# Editing a nanobody against an Actinomadura fibronectin type III domain-containing protein

Target sequence: MAVTTDTGKPESIAKPNVEKPDGTSGTVEVTWTQTWDRDNRNLTYEVILDAETVVHSVEAGSRFWDLRTMTYTDTGLAPGTVHTYSIRAVDPFGNGNWSAQSDPVSG

Starting nanobody, numbered sequentially along the chain: QVQLVESGGSLVQPGGSLRLSCAASGRTSEIDVVGWFRQAPGKEREFVAAILYRDDYTNYADSAKGRFTLSRDNTKNTVYLQMNSLKPDDTAVYYCAARLKPKDPGVPLILSYWGQGTQVTVSS

Predicted structure:
């Protein structure tokens, strides 16, 4: 059996930062750093609310030496509710890697 | 802080070879990526090659594949770019650049430290 060095999934991705823009109610700004994949330049990033709900999906390319930040502003959260966000990076073949949950943030 | 000094650039004939060095000093234990870039007069700076320290994964621009090889000597904090089969189109100032290991989530992970460059000239 041949030993492979390629798992076919994106490299690990750090948890997103979350903050409220200017103290707005029901709104959270989610920011994460791209990851990369040995076999695929383009990855899809799913922004996941409360480990359950994909609230945003966006495709972007990267190189391992040029990993940019990406931002999504989530809206419509019930005031006073507490949430976390995570990011899933997915290659074109459906192989994914998940970040840890963000620090908690209120809606 | 990290300082990078390139060396090894010179005048060579087409078909010749050169080895460029990128010597790092300062917080060298925190470097996780080194890349080489080049800029010819009147052109934008372009990617040549990069190495990820974690597992020595390398990536090369199409113009460099098969002719250029990255290697490193961790004991000297130096990355080498061996350039073979040089062509006049390889004439440029070559820069090395480094990235440090990430400490904070959510920040860009880009090449933040750059050397001053070394001139490579390929002509008859």
């Amino acid at each position: 059996m041949a030993v492979t060095t390629d798992t076919g999934k994106p490299e690990s991705i750090a948890k997103p930062n979350v903050e409220k823009p200017d103290g707005t109610s029901g709104t959270v700004e989610v920011t994460w750093t791209q990851t990369w994949d040995r076999d695929n330049r383009n990855l899809t990033y799913e922004v996941i609310l409360d480990a359950e709900t994909v609230v945003h999906s966006v495709e972007a390319g990267s190189r391992f030496w040029d990993l940019r930040t990406m931002t999504y502003t989530d809206t419509g959260l019930a005031p006073g509710t507490v949430h976390t966000y995570s990011i899933r990076a997915v290659d074109p073949f459906g192989n994914g890697n998940w970040s840890a949950q963000s620090d908690p943030v209120s809606g | 802080q990290v300082q990078l000094v390139e060396s090894g650039g010179s005048l060579v004939q087409p078909g010749g070879s050169l080895r460029l060095s990128c010597a790092a000093s300062g917080r060298t234990s925190e470097i996780d990526v080194v890349g080489w870039f080049r800029q010819a007069p009147g052109k934008e700076r372009e990617f040549v090659a990069a190495i990820l320290y974690r597992d020595d994964y390398t990536n090369y621009a199409d113009s460099a594949k098969g002719r250029f090889t990255l290697s490193r000597d961790n004991t000297k904090n130096t990355v080498y770019l061996q350039m073979n089969s040089l062509k006049p189109d390889d004439t440029a100032v070559y820069y090395c650049a480094a990235r440090l290991k990430p400490k904070d989530p959510g920040v860009p992970l880009i090449l933040s430290y750059w050397g001053q460059g070394t001139q490579v000239t390929v002509s008859s």

All structures and outcomes here were computed from models of the complex, not measured.

## Leucine 52 to arginine and isoleucine 110 to arginine

Changing leucine 52 to arginine and isoleucine 110 to arginine made predicted binding far weaker. Leu52, in CDR2, had rested against the target's Trp36 and Phe64, while Ile110, in CDR3, only grazed target residues 65 to 68. The variant could not be placed reliably. Positive charge may suit neither site, since the target's Arg38 and Arg68 lie nearby. The starting design remained the baseline.

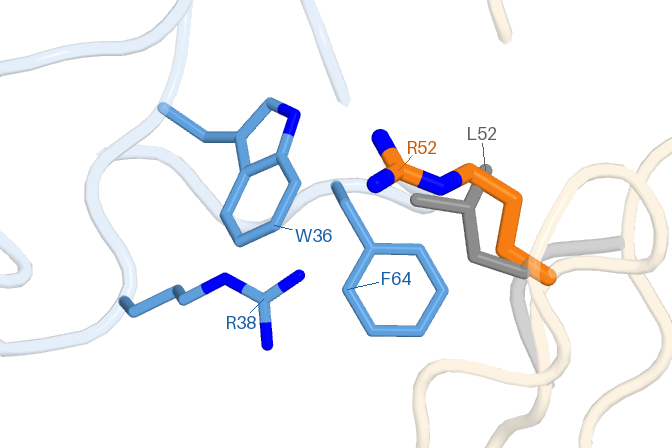
Leucine 52 to arginine, with the old side chain gray, the new one orange and the target's Trp36, Arg38 and Phe64 blue. These views use one predicted model apiece and draw its polar contacts as dashes; the discussion ignores those that don't recur across predictions.

## Tyrosine 57 to aspartate and isoleucine 110 to methionine

With tyrosine 57 changed to aspartate and isoleucine 110 to methionine, computed binding went down sharply. Tyr57, in CDR2, had lain against the target's Trp36, Arg38 and Phe64, a surface that a short, charged side chain would cover poorly. Ile110 had little contact to lose, although the model gave no dependable arrangement to confirm which edit mattered. Neither was kept.

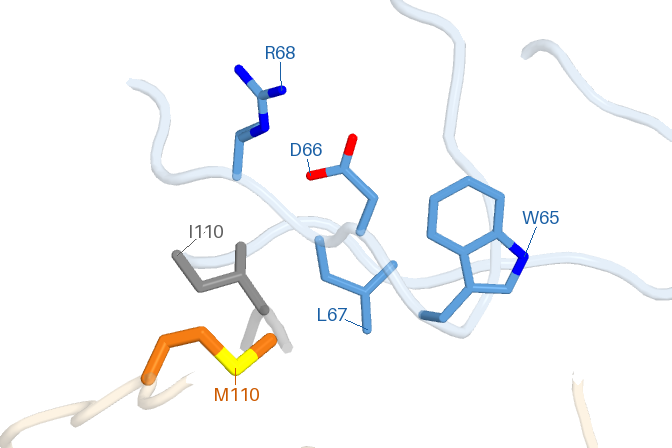
Isoleucine 110 to methionine, laid onto the earlier pose beside target Trp65, Asp66, Leu67 and Arg68.

## Proline 108 to isoleucine and leucine 109 to glutamine

The variant combining proline 108 to isoleucine with leucine 109 to glutamine was a better predicted binder. In CDR3, Pro108 had touched the target's Thr69, whereas Ile108 leaned on its Arg68. Gln109 lost the leucine's contact with target Thr33 but stayed against Leu67, preserving their backbone-to-backbone hydrogen bond. The binder's Pro105 also reached target Ala14, so the loop may have settled more favorably. This variant became the baseline.

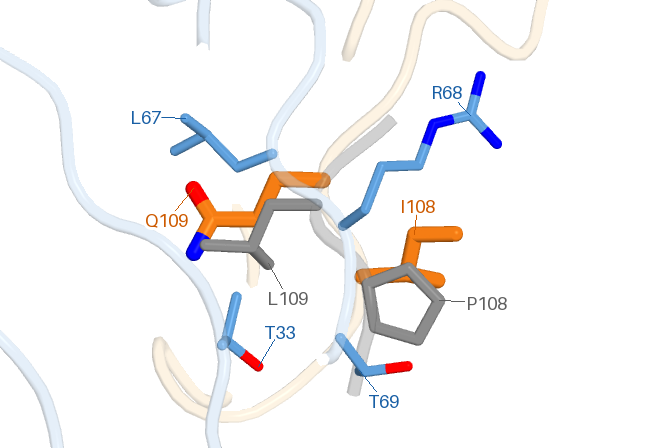
Proline 108 to isoleucine and leucine 109 to glutamine, with target Thr33, Leu67, Arg68 and Thr69.

## Tyrosine 57 to aspartate and glutamine 109 to glycine

The modelled interface deteriorated greatly when tyrosine 57 went to aspartate and glutamine 109 to glycine. In the baseline, Tyr57 also hydrogen-bonded to the backbone of target Arg38. Glycine could in principle keep the backbone bond to target Leu67, but it offers no side chain and loosens a loop. The variant's position on the target was uncertain, and both edits were dropped.

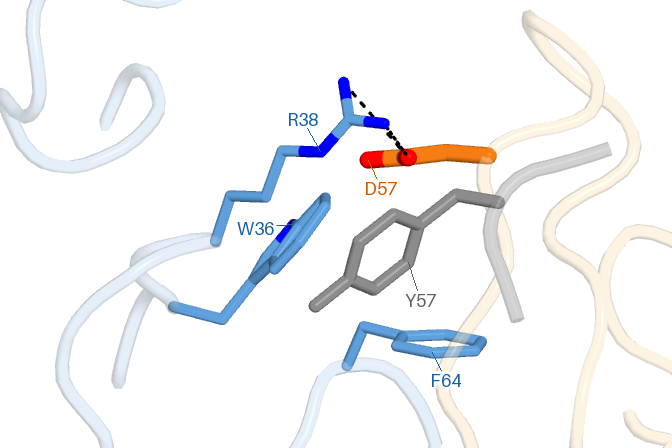
Tyrosine 57 to aspartate, with target Trp36, Arg38 and Phe64.

## Tyrosine 57 to methionine and isoleucine 108 to valine

Tyrosine 57 to methionine, together with isoleucine 108 to valine, gave a poorer predicted binder. Met57 still met the target's Trp36, Arg38 and Phe64, but lacked the ring and the hydrogen bond to the Arg38 backbone. Val108 touched target Thr69 instead of Arg68. Either difference could have been costly, and the baseline stood.

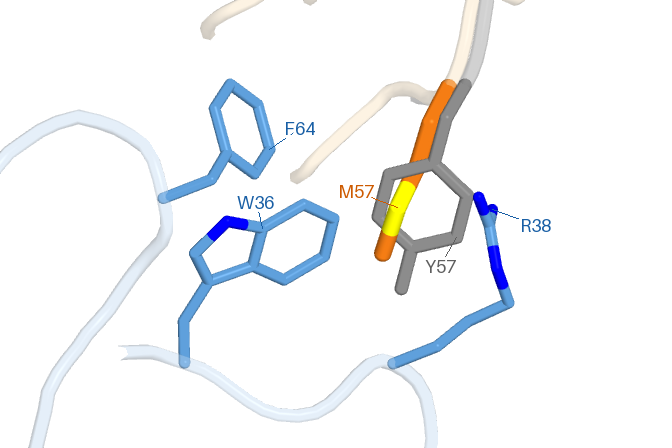
Tyrosine 57 to methionine, with target Trp36, Arg38 and Phe64.

## Glycine 106 to arginine and leucine 111 to glycine

After glycine 106 was changed to arginine and leucine 111 to glycine, the nanobody was predicted to bind much worse. The backbone of Gly106 had hydrogen-bonded to target Thr33, and Leu111 had covered part of target Trp65. No trustworthy complex emerged. Removing the leucine plausibly exposed that large nonpolar ring, though the arginine may also have interfered. The edits were discarded.

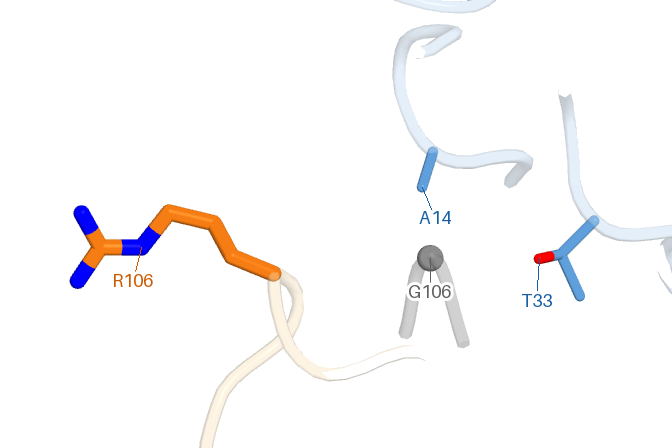
Glycine 106 to arginine, laid onto the earlier pose near target Ala14 and Thr33.

## Glycine 106 to isoleucine and valine 107 to threonine

Computed binding went up with glycine 106 to isoleucine and valine 107 to threonine. Where glycine had offered a backbone bond to target Thr33, Ile106 nestled against Asn17, Thr31 and Trp32 on the target's strands. Val107 had only brushed Thr33, but the backbones of Thr107 and the binder's Pro105 now both hydrogen-bonded to it. The pair apparently buried more surface while keeping Thr33 bonded, and both edits entered the baseline.

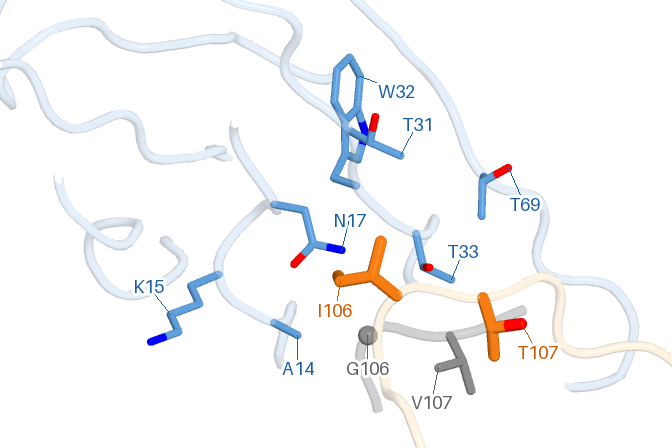
Glycine 106 to isoleucine and valine 107 to threonine, with target residues including Asn17, Thr31, Trp32 and Thr33.

## Isoleucine 51 to tyrosine and proline 105 to threonine

Replacing isoleucine 51 with tyrosine and proline 105 with threonine left predicted binding much weaker. Position 51, in CDR2, stayed marginal to target Phe64. Thr105 still touched target Ala14, but the backbones at binder positions 105 and 107 lost their bonds to target Thr33, and Ile106 left target Thr31 and Trp32. Proline's rigidity may have held this stretch in shape. New framework contacts with target Arg63 and Trp65 did not compensate, and the baseline was retained.

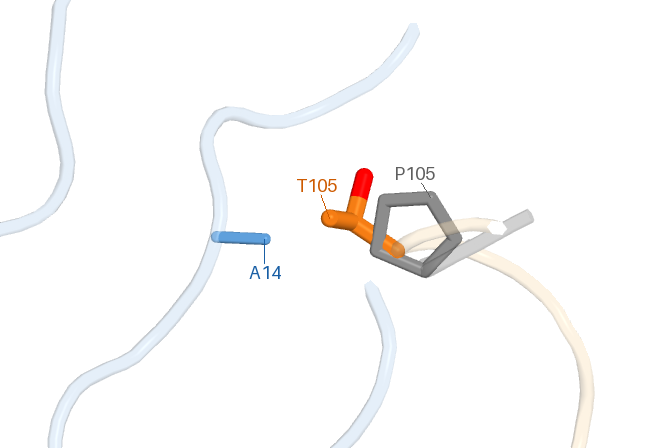
Proline 105 to threonine, beside target Ala14.

## Tyrosine 57 to valine and isoleucine 106 to tryptophan

A variant with tyrosine 57 changed to valine and isoleucine 106 to tryptophan was a far poorer predicted binder. Val57 touched target Trp36 and Phe64 but no longer reached Arg38. Trp106 kept target Asn17 and formed backbone hydrogen bonds to Thr33 and Thr69, yet lost Thr31 and Trp32. Valine may have been too short and tryptophan too bulky, and neither was carried forward.

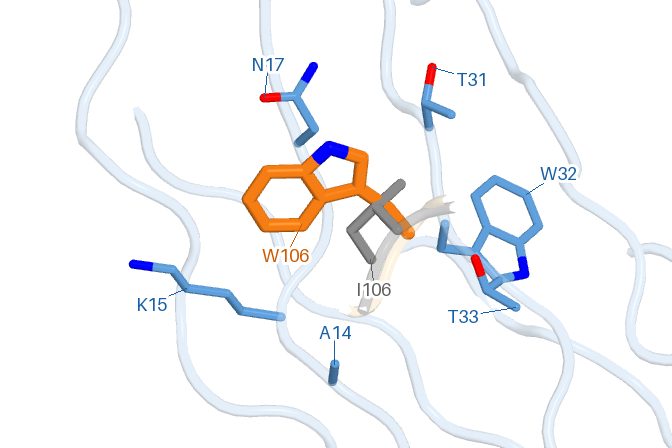
Isoleucine 106 to tryptophan, with target residues including Asn17, Thr31, Trp32 and Thr33.

## Valine 33 to methionine and tyrosine 57 to leucine

Valine 33 to methionine and tyrosine 57 to leucine sent computed binding steeply down. The binder's Val33, in CDR1, had fitted against target Phe64 and Trp65, where a longer side chain might crowd the rings. Leucine could not supply tyrosine's hydrogen bond to target Arg38. These explanations are tentative because the model settled on no clear binding mode. The baseline was unchanged.

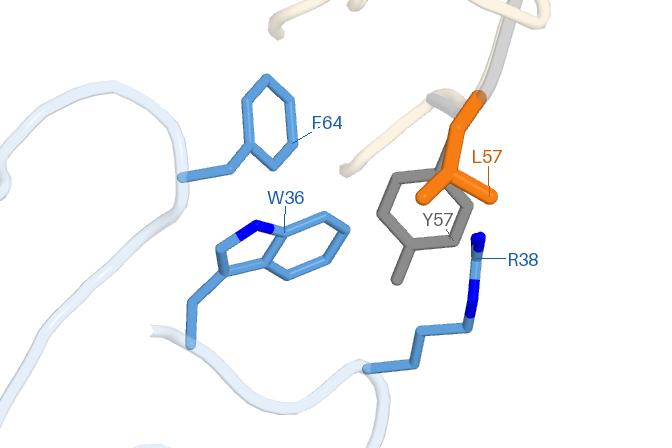
Tyrosine 57 to leucine, laid onto the earlier pose with target Trp36, Arg38 and Phe64.

## Lysine 103 to arginine and isoleucine 108 to aspartate

The modelled interface improved with lysine 103 to arginine and isoleucine 108 to aspartate. Neither residue at CDR3 position 103 made a lasting contact with the target. Asp108 stayed against target Arg68, as isoleucine had, and added hydrogen bonds to both the backbone and the side chain of Thr69. A carboxylate suits such donors, making aspartate the likelier contributor, although it was not tested alone. Both edits joined the baseline.

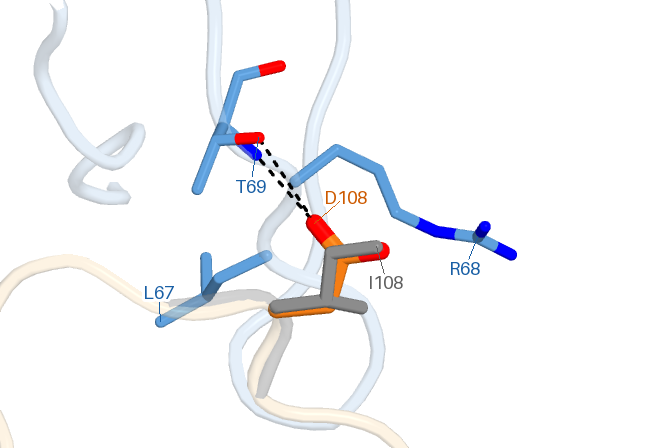
Isoleucine 108 to aspartate, with target Leu67, Arg68 and Thr69.

## Leucine 52 to valine and asparagine 59 to methionine

With leucine 52 changed to valine and asparagine 59 to methionine, the variant was predicted to bind far worse. Leu52 had spanned target Trp36 and Phe64, while Asn59, also in CDR2, lay against target Trp65. Valine might leave a gap and methionine might crowd its neighbors, but the predicted placement was too uncertain to tell. Both edits were set aside.

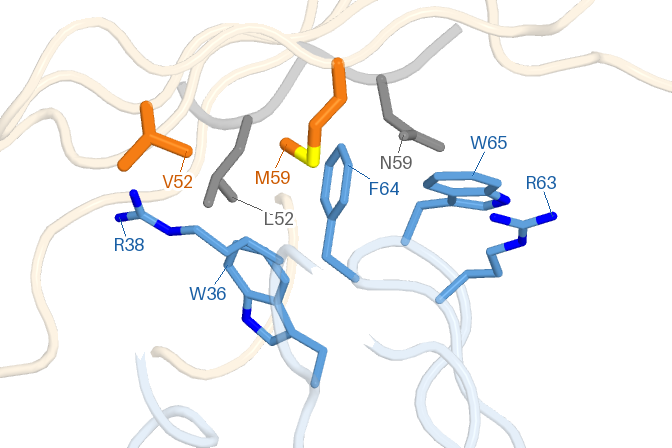
Leucine 52 to valine and asparagine 59 to methionine, with target Trp36, Arg38, Arg63, Phe64 and Trp65.

## Aspartate 55 to tyrosine and aspartate 108 to phenylalanine

Predicted binding was weaker after aspartate 55 went to tyrosine and aspartate 108 to phenylalanine. Asp55, in CDR2, had formed a salt bridge with target Arg38, which Tyr55 scarcely reached. The binder's Arg54 also lost its salt bridge to target Glu11. Phe108 touched target Arg68 and Thr69 without the hydrogen bonds. Added aromatic surface apparently could not replace these polar pairings, so the baseline kept both aspartates.

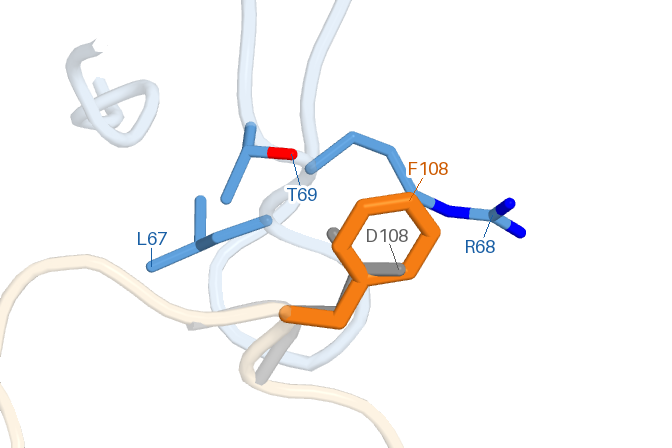
Aspartate 108 to phenylalanine, with target Leu67, Arg68 and Thr69.

## Leucine 52 to methionine and threonine 107 to lysine

Leucine 52 to methionine, paired with threonine 107 to lysine, made the modelled interface deteriorate markedly. Met52 retained leucine's contacts with target Trp36 and Phe64. Lys107 lost the backbone bond to target Thr33 and found no stable partner. That loss is the visible difference, but the contacts do not fully explain so large a decline. The variant was not adopted.

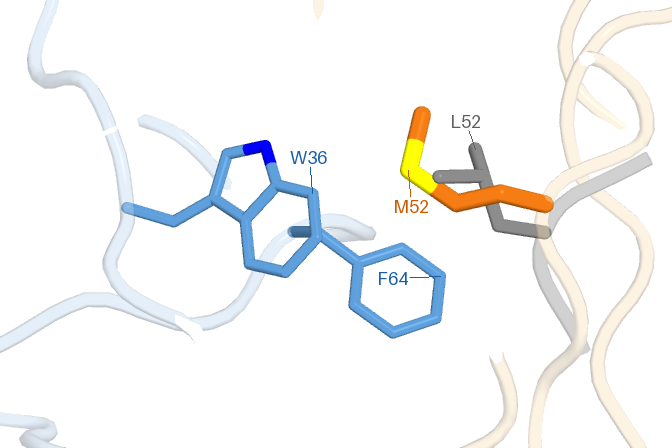
Leucine 52 to methionine, with target Trp36 and Phe64.

## Tyrosine 57 to phenylalanine and aspartate 108 to serine

The nanobody was predicted to bind worse with tyrosine 57 changed to phenylalanine and aspartate 108 to serine. Phe57 preserved the contacts with target Trp36, Arg38 and Phe64 but, lacking a hydroxyl, lost the bond to the Arg38 backbone. Ser108 kept only the bond to the backbone of target Thr69. Neighboring CDR3 residues gained a bond to target Thr33 but lost some packing. Both edits thus removed a hydrogen bond, a plausible cost, and the baseline stayed.

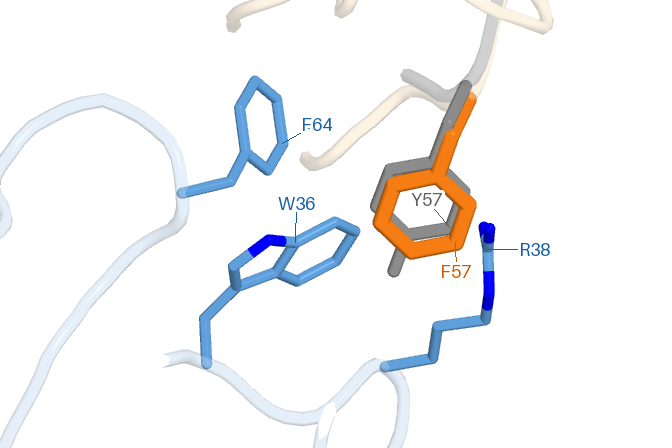
Tyrosine 57 to phenylalanine, with target Trp36, Arg38 and Phe64.

## Alanine 50 to phenylalanine and asparagine 59 to leucine

Computed binding fell a long way with alanine 50 to phenylalanine and asparagine 59 to leucine. Ala50, in CDR2, had sat against target Phe64 and Trp65. Phe50 touched only Phe64, and Leu59 left Trp65 to skim target Arg38. The whole nanobody shifted, gaining some contacts but separating its Val33, Leu52 and Tyr57 from target Trp65, Phe64 and Trp36, respectively. There was probably no room for a ring at position 50. Neither edit was retained.

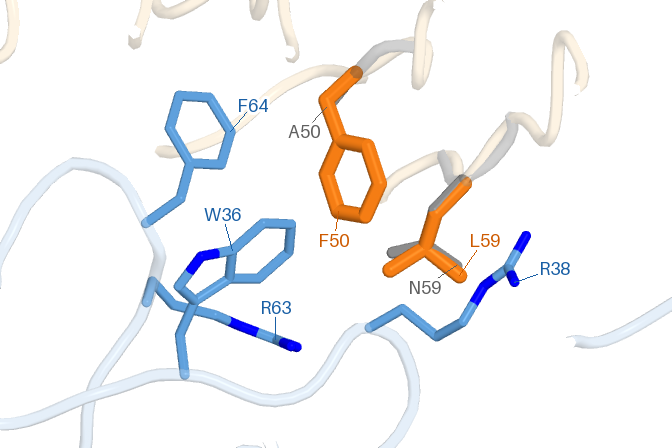
Alanine 50 to phenylalanine and asparagine 59 to leucine, with the old binder laid onto the new pose beside target Trp36, Arg38, Arg63 and Phe64.

## Tyrosine 57 to arginine and isoleucine 110 to valine

Changing tyrosine 57 to arginine and isoleucine 110 to valine produced a much poorer predicted binder. Arginine would put a positive charge where tyrosine had engaged target Arg38, and valine would shorten a side chain that by now rested on target Asp66 and Arg68. Repulsion and lost packing are both plausible, though no reliable geometry was obtained. The baseline was left as it was.

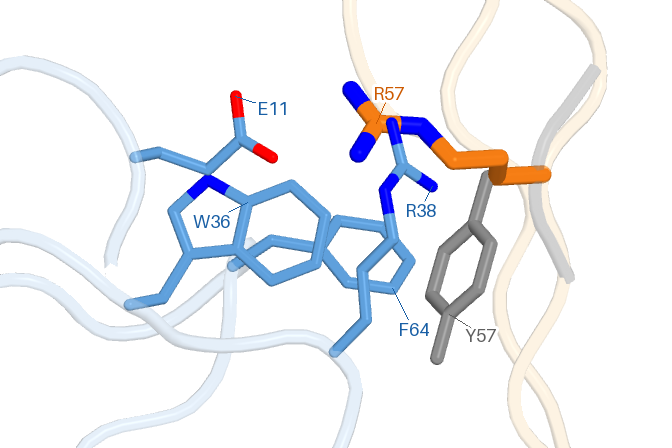
Tyrosine 57 to arginine, laid onto the earlier pose with target Glu11, Trp36, Arg38 and Phe64.

## The final design

The best design carried five differences from the start, all in CDR3: lysine 103 to arginine, glycine 106 to isoleucine, valine 107 to threonine, proline 108 to aspartate and leucine 109 to glutamine. Its predicted binding was far stronger, and its interface was modelled with confidence.

Final sequence: QVQLVESGGSLVQPGGSLRLSCAASGRTSEIDVVGWFRQAPGKEREFVAAILYRDDYTNYADSAKGRFTLSRDNTKNTVYLQMNSLKPDDTAVYYCAARLKPRDPITDQILSYWGQGTQVTVSS

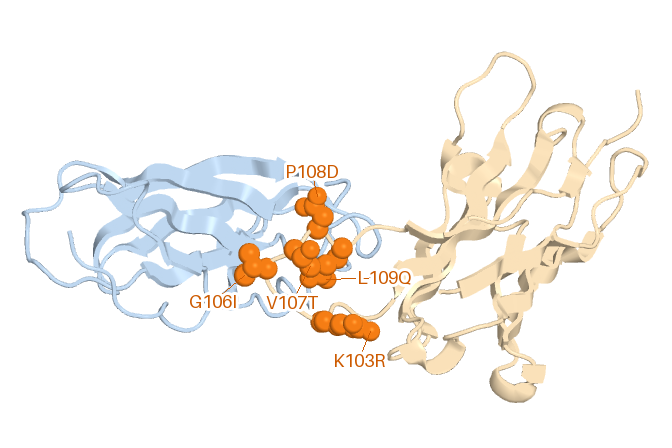
The final complex, with the target pale blue, the binder pale orange and the side chains that differ from the start as orange spheres.

## What the predictions favor

Because edits came in pairs, preferences at single positions remain inferences. The predictions favored close nonpolar cover for the target's Trp36, Phe64 and Trp65, supplied by the binder's small Val33 and Ala50 along with Phe47, Leu52 and Leu111. Tyrosine at binder position 57 offered both a ring and a hydrogen bond, and every variant replacing it was predicted to bind worse. Nearby, the binder's Arg54 and Asp55 complemented target Glu11 and Arg38.

In CDR3, the models favored proline at 105, a branched hydrophobic residue at 106 against the target's strands, and a small hydrogen-bond acceptor such as aspartate at 108 facing target Thr69. Backbone bonds also carried the interface, from binder positions 105 and 107 to target Thr33 and from 109 to target Leu67, while the binder's Arg99 bonded to the backbone of target Phe64.

On these predictions, a binder should avoid added bulk at positions 33 and 50, positive charge at 52, 57 or 107, glycine at 109 or 111, and edits that give up the polar pairings with target Arg38 and Thr69.